Nanobody variants against ParC

The target is the partitioning-associated protein ParC from Pseudomonadota.

Target sequence: MIAIEPKALQEAADAHLVRGAEIRAAEDGEGLVVIVDLGEDRRVVGLARNRGVRYFQSFDGAAALLLERGISKFAANTVGWTPRTQPKWMKHRGHNCEGLIAAASI

Starting nanobody, numbered sequentially along the chain: QVQLVESGGGLVQPGGSLRLSCAASGFTFSDHLMIWVRQAPGKGPEWIAYILEDIITIRDDSTKGRFTISRDNAKNTLYLQMTSLKPEDTALYYCARPVRGRPGSFYRGPGTQVTVSS

Here is the predicted structure of the unmutated complex.
Amino acid sequence: MIAIEPKALQEAADAHLVRGAEIRAAEDGEGLVVIVDLGEDRRVVGLARNRGVRYFQSFDGAAALLLERGISKFAANTVGWTPRTQPKWMKHRGHNCEGLIAAASI
Amino acid sequence: QVQLVESGGGLVQPGGSLRLSCAASGFTFSDHLMIWVRQAPGKGPEWIAYILEDIITIRDDSTKGRFTISRDNAKNTLYLQMTSLKPEDTALYYCARPVRGRPGSFYRGPGTQVTVSS
């Protein structure tokens, strides 16, 4: 998928050309990506100076990019994505299972 | 200062062709979304086509396949190639560039008149 640079995305958004957006897991496992719908074209949000795809570590960060550009309606697709935060029941105990495994490996 | 100056309009018979040009200055032309808009007498503006990086869109089904948008970044010039012209294509044609950070605001040129009549 071809990337769109931040300046071009800003102009497309300012011109009301962004018809939709989706936040989803990247296929390469590097994090979340933002896909924008420009009518007959879909683009992944990229880095400035044609330096490739922009990855996000959270939906909040990805959503902030869209909201800053006036795009307030978008889809979230969590297929293949795991939240970085542990489930609440694991947080109540103040540890994670990986720490226990590492400690057992003498 | 942003300047846009259109040319290439005129009187043409139905079925004819015209190539419109938009000469741009005062900004880095290649960095910007560029748009062709037309406005017939007594009508609101109609977006015809835009080009953003390598994205090209023709907005109006009635012009699809007849109009082609292109840009020459070395010459700072936007083009609209029009073929198979019809009387309903009669309008003032102008190019536009968004004003970054001001949604819905555009720099535009004075336009070039296209009149399709037998």

Every structure and every effect on binding described here is computed, not measured.

Step 1. Mutating Leu33 to Lys and Glu53 to Val yields a binder predicted to grip the target far less firmly than the starting design, our first template. In CDR1, Leu33 rests against the target's Glu11 and Leu17, while Glu53 in CDR2 lies against target Ala8, near the like charge of Glu5. The variant cannot be placed reliably. Putting a charge beside Leu17 may outweigh any relief of acid repulsion, but the two mutations are not separated.

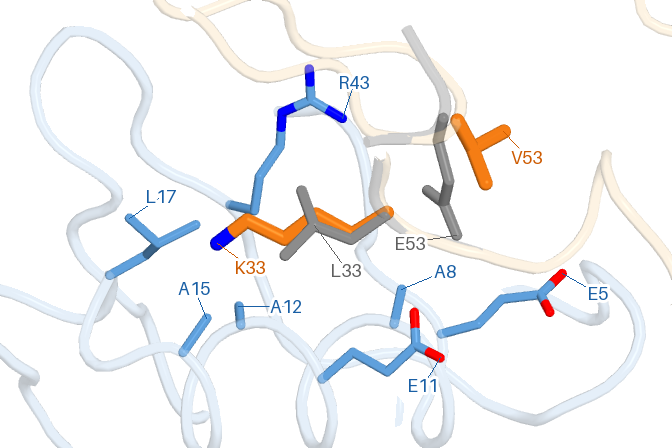
Leu33 to Lys and Glu53 to Val laid onto the template's pose, with old side chains gray, new ones orange and target residues, including Glu5, Ala8, Glu11 and Leu17, blue. Each close-up shows one of several predicted models, with close polar atoms joined by dashes; the discussion ignores those that don't recur across predictions.

Step 2. In the predictions, changing Asp54 to Trp and Gly101 to Asn appears to compromise binding. Asp54 in CDR2 forms a salt bridge with target Arg43, and the backbone of Gly101 in CDR3 hydrogen bonds to target Asp14. Tryptophan cannot keep that charge pair, although without a dependable model of the complex either mutation could be responsible.

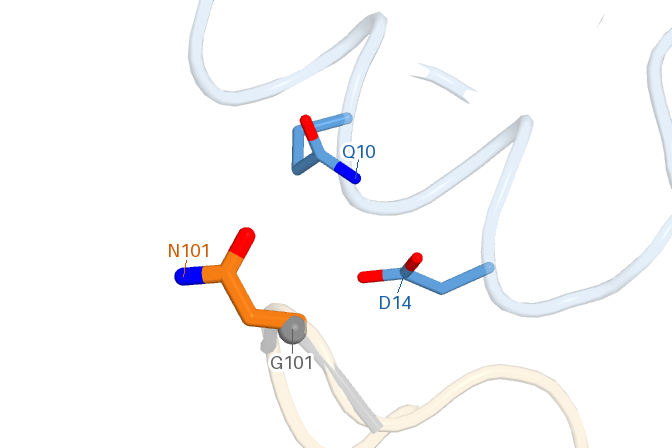
Gly101 to Asn, with target Gln10 and Asp14.

Step 3. Carrying Thr57 to Asp and Pro103 to Leu, the binder forms a modelled interaction weaker than the template's. Both positions are peripheral: Thr57 in CDR2 grazes target Leu38, and Pro103 in CDR3 brushes target Asp14 and His16. No clear binding mode emerges for the variant, and such light contacts do not explain the loss.

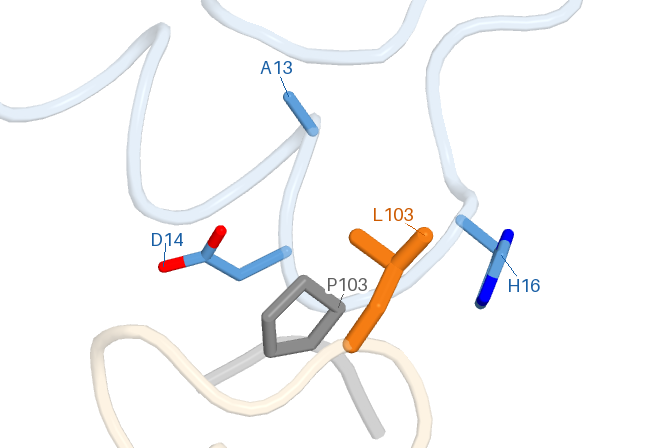
Pro103 to Leu, with target Ala13, Asp14 and His16.

Step 4. Modelling Phe106 to Asn suggests much poorer binding. In the template, this CDR3 ring covers Ala15 on the target's helix. An alanine methyl group offers a small nonpolar patch that a short, polar amide would cover badly. That is the likely cost, though it is inferred from the template alone, since the variant's placement is uncertain.

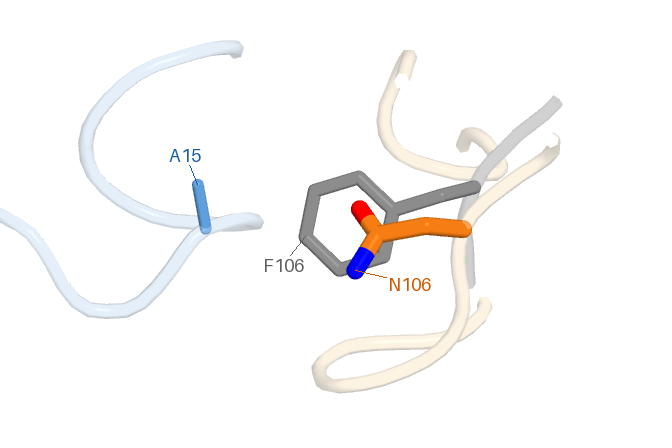
Phe106 to Asn, with target Ala15.

Step 5. Changing Pro103 to Lys gives a binder expected to hold the target less firmly than the template does. The proline only skims target Asp14 and His16, and the lysine variant has no trustworthy pose to show a new charge pair. Proline restricts its own backbone, so its value may lie in shaping CDR3.

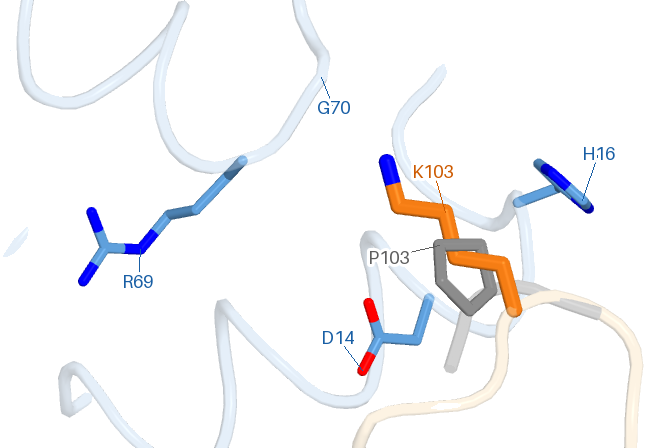
Pro103 to Lys, with target Asp14, His16, Arg69 and Gly70.

Step 6. By the calculation, Arg100 to Pro together with Pro103 to Arg appears to weaken binding. Arg100 in CDR3 lies along target Lys7 and Glu11, close to the like charge of the first and salt-bridged to the second. The variant is not convincingly docked. Proline cannot supply that bridge, and shifting a proline within the loop could also alter its shape.

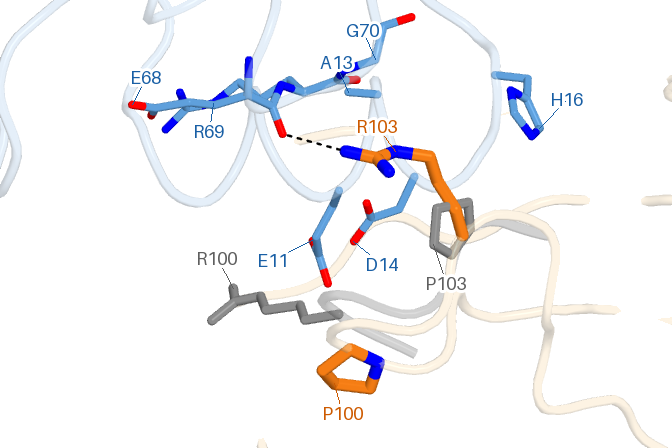
Arg100 to Pro and Pro103 to Arg, with target residues including Glu11, Asp14, His16 and Glu68.

Step 7. With Pro98 to Tyr, the predicted interaction is far weaker than the template's. Pro98 sits near the start of CDR3, just within reach of target Glu11 and Ala15. There is no reliable structure for the tyrosine complex, but a large ring may not fit so close to the helix, and the loop may also miss the proline's rigidity.

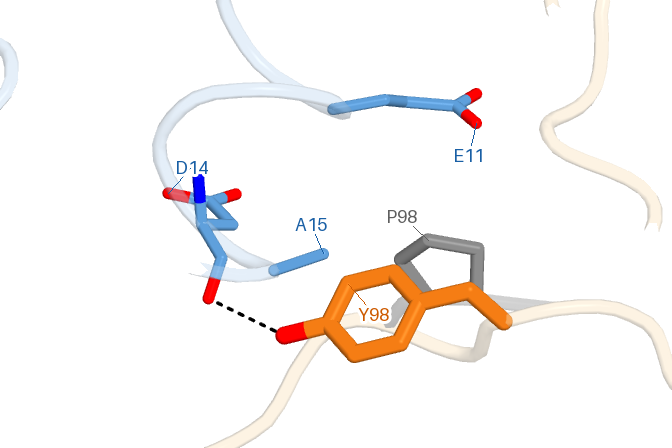
Pro98 to Tyr, with target Glu11, Asp14 and Ala15.

Step 8. Evaluating Pro103 to Arg alone suggests poorer computed binding, so this half of step 6 is unfavorable by itself. The proline's glancing contacts with target Asp14 and His16 give way to no well-defined arrangement. As with lysine, a nearby target acid is not enough to make a positive side chain useful.

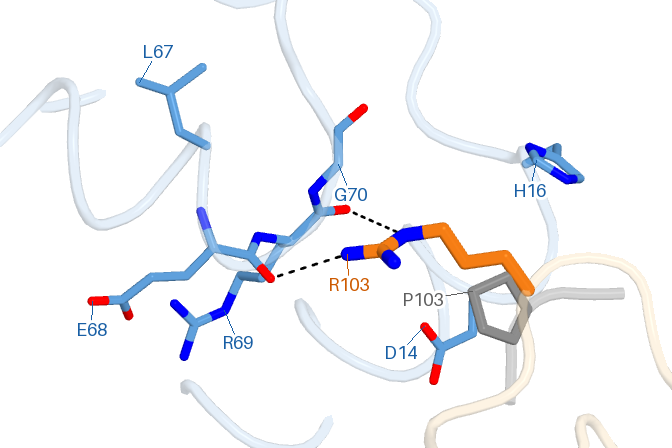
Pro103 to Arg, with target residues including Asp14, His16, Glu68 and Arg69.

Step 9. Mutating Tyr50 to Arg and Leu52 to Ile yields a binder predicted to grip far less firmly than the template. In CDR2, Tyr50 leans on target Leu17 and hydrogen bonds to the backbone of target Leu38, while Leu52 meets target Ala8. The new contacts cannot be assigned with confidence. Placing a charge against leucine is the more drastic change and the likelier cause, though neither mutation is tested alone.

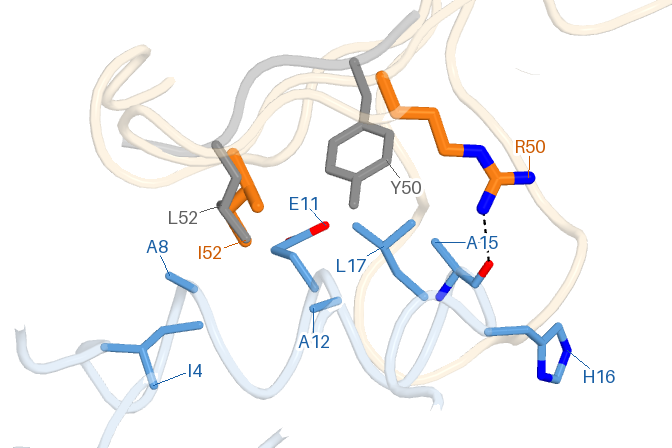
Tyr50 to Arg and Leu52 to Ile, with target residues including Ile4, Ala8 and Leu17.

Step 10. In the predictions, Gly101 to His with Ser105 to Glu appears to boost binding, and this variant becomes the template. His101 keeps the backbone hydrogen bond to target Asp14 and adds packing against target Gln10, where glycine has no side chain to offer. Position 105, also in CDR3, makes no persistent contact before or after. The added packing plausibly explains the gain, although an indirect effect of Glu105 remains possible. Elsewhere, binder Trp47 loses its packing on target Leu17, and binder Tyr50 its hydrogen bond to target Leu38.

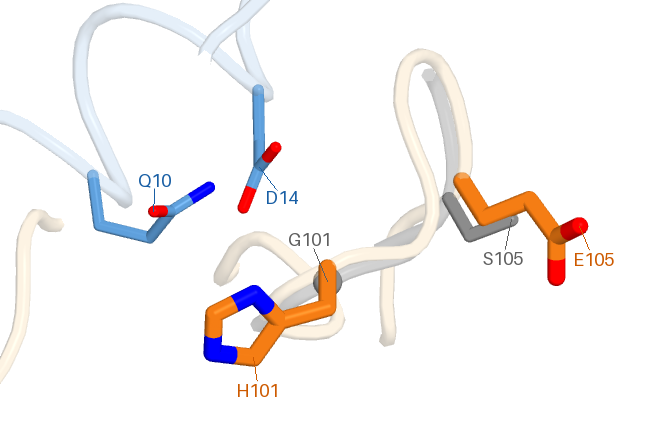
Gly101 to His and Ser105 to Glu, with target Gln10 and Asp14.

Step 11. Carrying Glu53 to Asn and Phe106 to Asp, the binder forms a modelled interaction far weaker than the new template's. Glu53 lies on target Ala8 near Glu5, and Phe106 covers target Ala15; where their replacements sit is unresolved. Asparagine removes a like charge, but aspartate is a poor partner for a methyl group. Step 4 makes the lost ring the leading suspect.

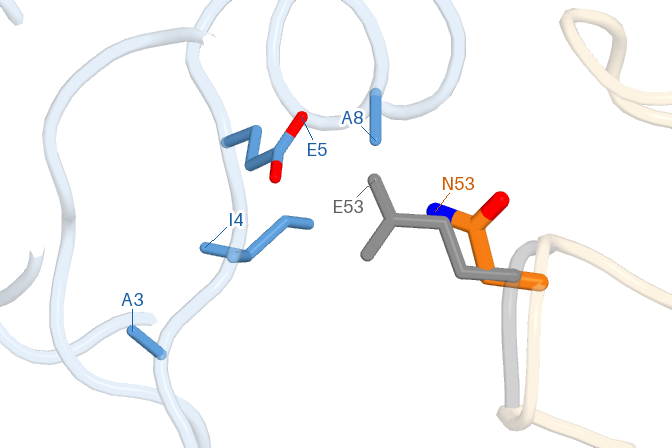
Glu53 to Asn, with target Ala3, Ile4, Glu5 and Ala8.

Step 12. Modelling Leu52 to Ile with Phe106 to Arg suggests much poorer binding. Ile52 packs against target Ala8 as the leucine does, whereas Arg106 hardly reaches target Ala15, which the phenylalanine covers. The contacts therefore point to position 106, without clearing the isoleucine. Neutral polar, acidic and basic replacements there all accompany large losses, consistent with a need for a nonpolar surface.

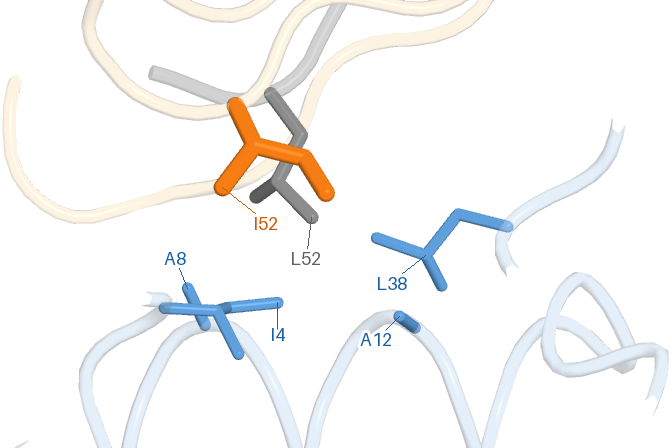
Leu52 to Ile, with target Ile4, Ala8, Ala12 and Leu38.

Step 13. Changing Thr57 to Gly and Arg100 to Pro gives a binder expected to hold less firmly than the template. Gly57 gives up the threonine's faint contacts with target Leu38, Gly39 and Asp41. Pro100 loses both the packing and the salt bridge that arginine makes with target Glu11, and merely grazes Asp14. Uncovering this part of the helix is probably the larger cost.

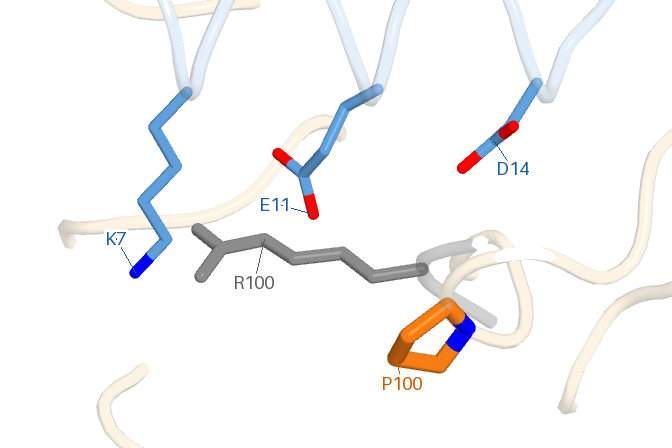
Arg100 to Pro, with target Lys7, Glu11 and Asp14.

Step 14. By the calculation, Pro103 to Tyr appears to compromise binding severely. The proline's slight contact with target Asp14 and His16 is exchanged for a complex with no settled geometry. Aromatic and basic replacements each lose ground alone, and leucine does so in a pair. Such different chemistries suggest that the loop depends on the proline itself.

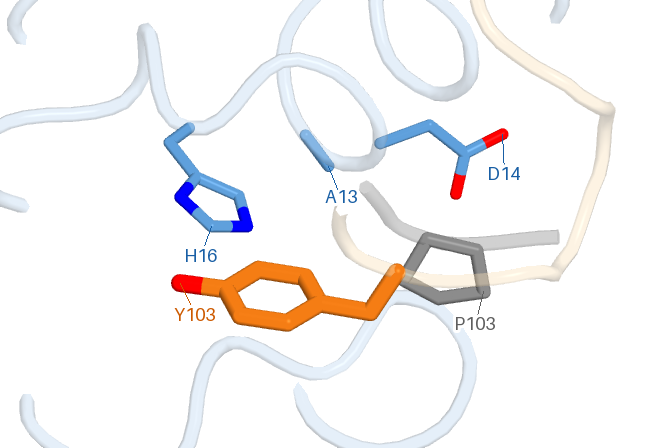
Pro103 to Tyr, with target Ala13, Asp14 and His16.

Step 15. With Arg100 to Phe, the predicted interaction is stronger than the template's, and the mutation is carried forward. The salt bridge to target Glu11 goes, but the ring spreads across Lys7, Gln10 and Glu11 of the helix. These polar residues have hydrocarbon stems, and covering them seems worth more than an exposed charge pair. That would also explain why proline, which offers neither, accompanies losses. Binder Trp47 also regains target Leu17, and binder Ile55 now packs against target Leu38.

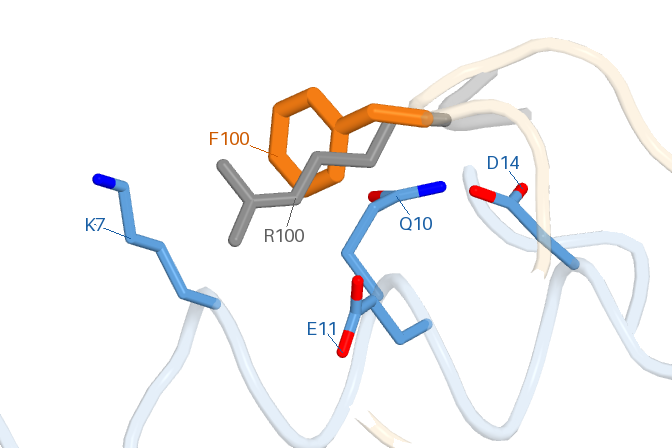
Arg100 to Phe, with target Lys7, Gln10, Glu11 and Asp14.

Step 16. Evaluating Asp31 to His with Leu33 to Trp, both in CDR1, suggests much poorer computed binding. Position 31 only brushes target Glu11 either way. Trp33 keeps the leucine's contacts with target Glu11 and Leu17, reaches Ala12 and Leu38, and hydrogen bonds to the Ala8 backbone. Binder Pro98 gains packing on target Ala15 and binder Glu53 no longer crowds target Glu5, but Trp47 loses target Leu17. These mostly favorable changes do not explain the result. The indole may be too bulky, or Asp31 may matter more than its contacts imply.

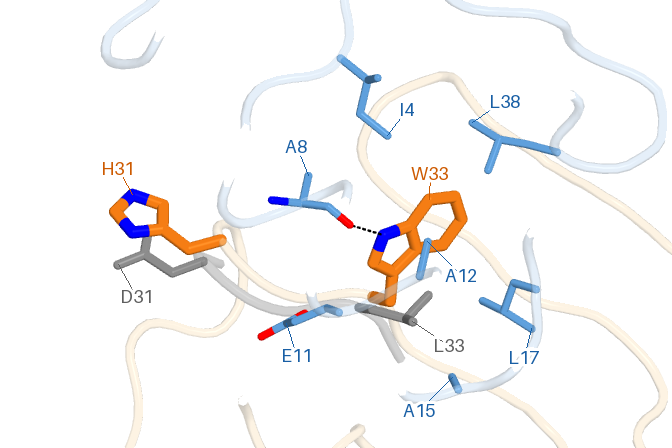
Asp31 to His and Leu33 to Trp, with target residues including Ala8, Glu11, Ala12, Leu17 and Leu38.

Step 17. Mutating Ser30 to Gly and Ile56 to Pro yields a binder predicted to grip more firmly, and it replaces the template. Position 30 in CDR1 has no lasting contact in either form, and Pro56 in CDR2 drops the isoleucine's light touch on target Asp41. Around them, binder Trp47 gains packing on target Ala15, Tyr50 recovers its hydrogen bond to target Leu38, and the Leu52 backbone bonds to target Arg43. In exchange, binder Asp54 loses its salt bridge to that arginine, and Ile55 its packing on target Leu38 and Asp41. Both mutations change backbone freedom, so either could help by reseating the loops.

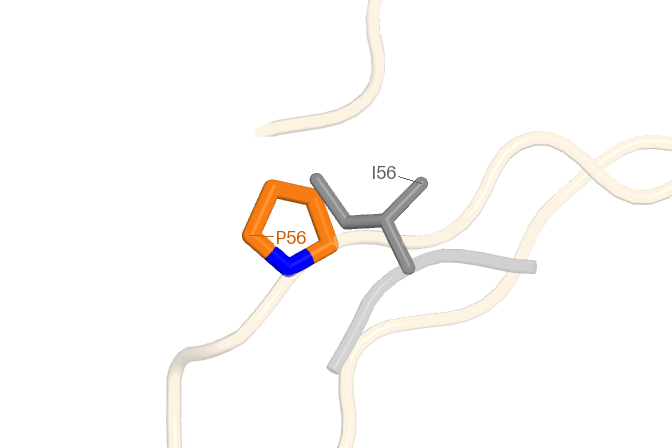
Ile56 to Pro, with no target residue near enough to be drawn.

Step 18. In the predictions, Asp31 to Val with His101 to Asn appears to weaken binding greatly. Val31 skims target Lys7 and Glu11 as the aspartate does. Asn101 keeps the backbone bond to target Asp14 but trades the histidine's packing on target Gln10 for a hydrogen bond, which may be worth little where water competes. Asp31 is also replaced in the large loss of step 16, however, so the cause stays open.

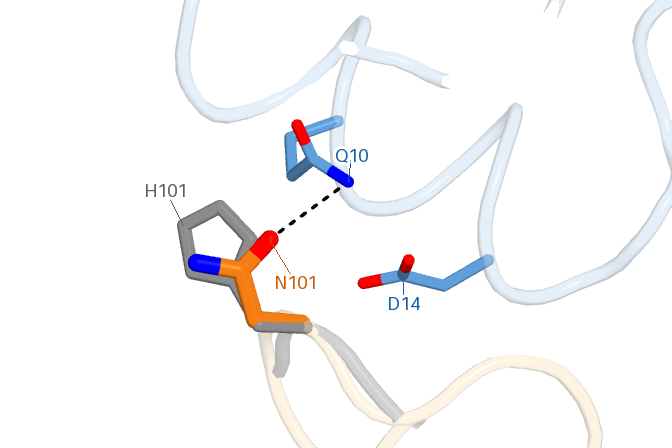
His101 to Asn, with target Gln10 and Asp14.

The best design overall is that of step 17, which carries Ser30 to Gly, Ile56 to Pro, Arg100 to Phe, Gly101 to His and Ser105 to Glu. It is predicted to bind far better than the start, with moderate confidence in the modelled interface.

Final sequence: QVQLVESGGGLVQPGGSLRLSCAASGFTFGDHLMIWVRQAPGKGPEWIAYILEDIPTIRDDSTKGRFTISRDNAKNTLYLQMTSLKPEDTALYYCARPVFHRPGEFYRGPGTQVTVSS

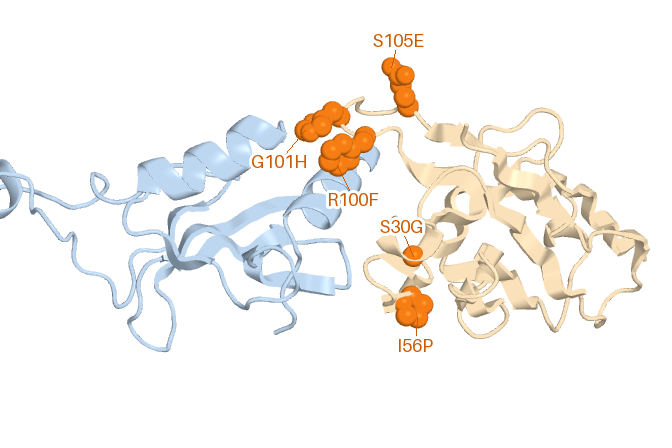
The whole final complex, with the target pale blue, the binder pale orange and the side chains that differ from the start as orange spheres.

The predictions favor a binder that covers ParC's helix from Lys7 to Ala15, and the adjoining Leu17, with rings and nonpolar side chains. The clearest evidence is for phenylalanine at binder position 100, across target Lys7, Gln10 and Glu11, and at 106, over target Ala15. Histidine at 101, against target Gln10, is supported only by paired mutations. So are Leu33 and Tyr50, which join framework Trp47 around target Leu17.

Polar contacts surround this packing. Binder His32 and the Leu33 backbone hydrogen bond to target Glu11, and the backbones of His101 and Gly104 to target Asp14. In CDR2, Leu52, Glu53 and Ile55 gather around target Arg43 and the target's N-terminal stretch, with Glu53 now supplying the salt bridge, while framework Lys64 pairs with target Glu40.

The predictions also favor keeping the binder's prolines at 98 and 103, and pairing Gly30 with Pro56, probably for loop shape. They disfavor polar or charged residues at 106 and, on the less direct evidence of paired mutations, positive charge at 33 or 50, tryptophan at 33, proline at 100, asparagine at 101 and replacement of Asp31. Against this target, light contact does not mean a position is free to change, and added contacts do not guarantee better predicted binding.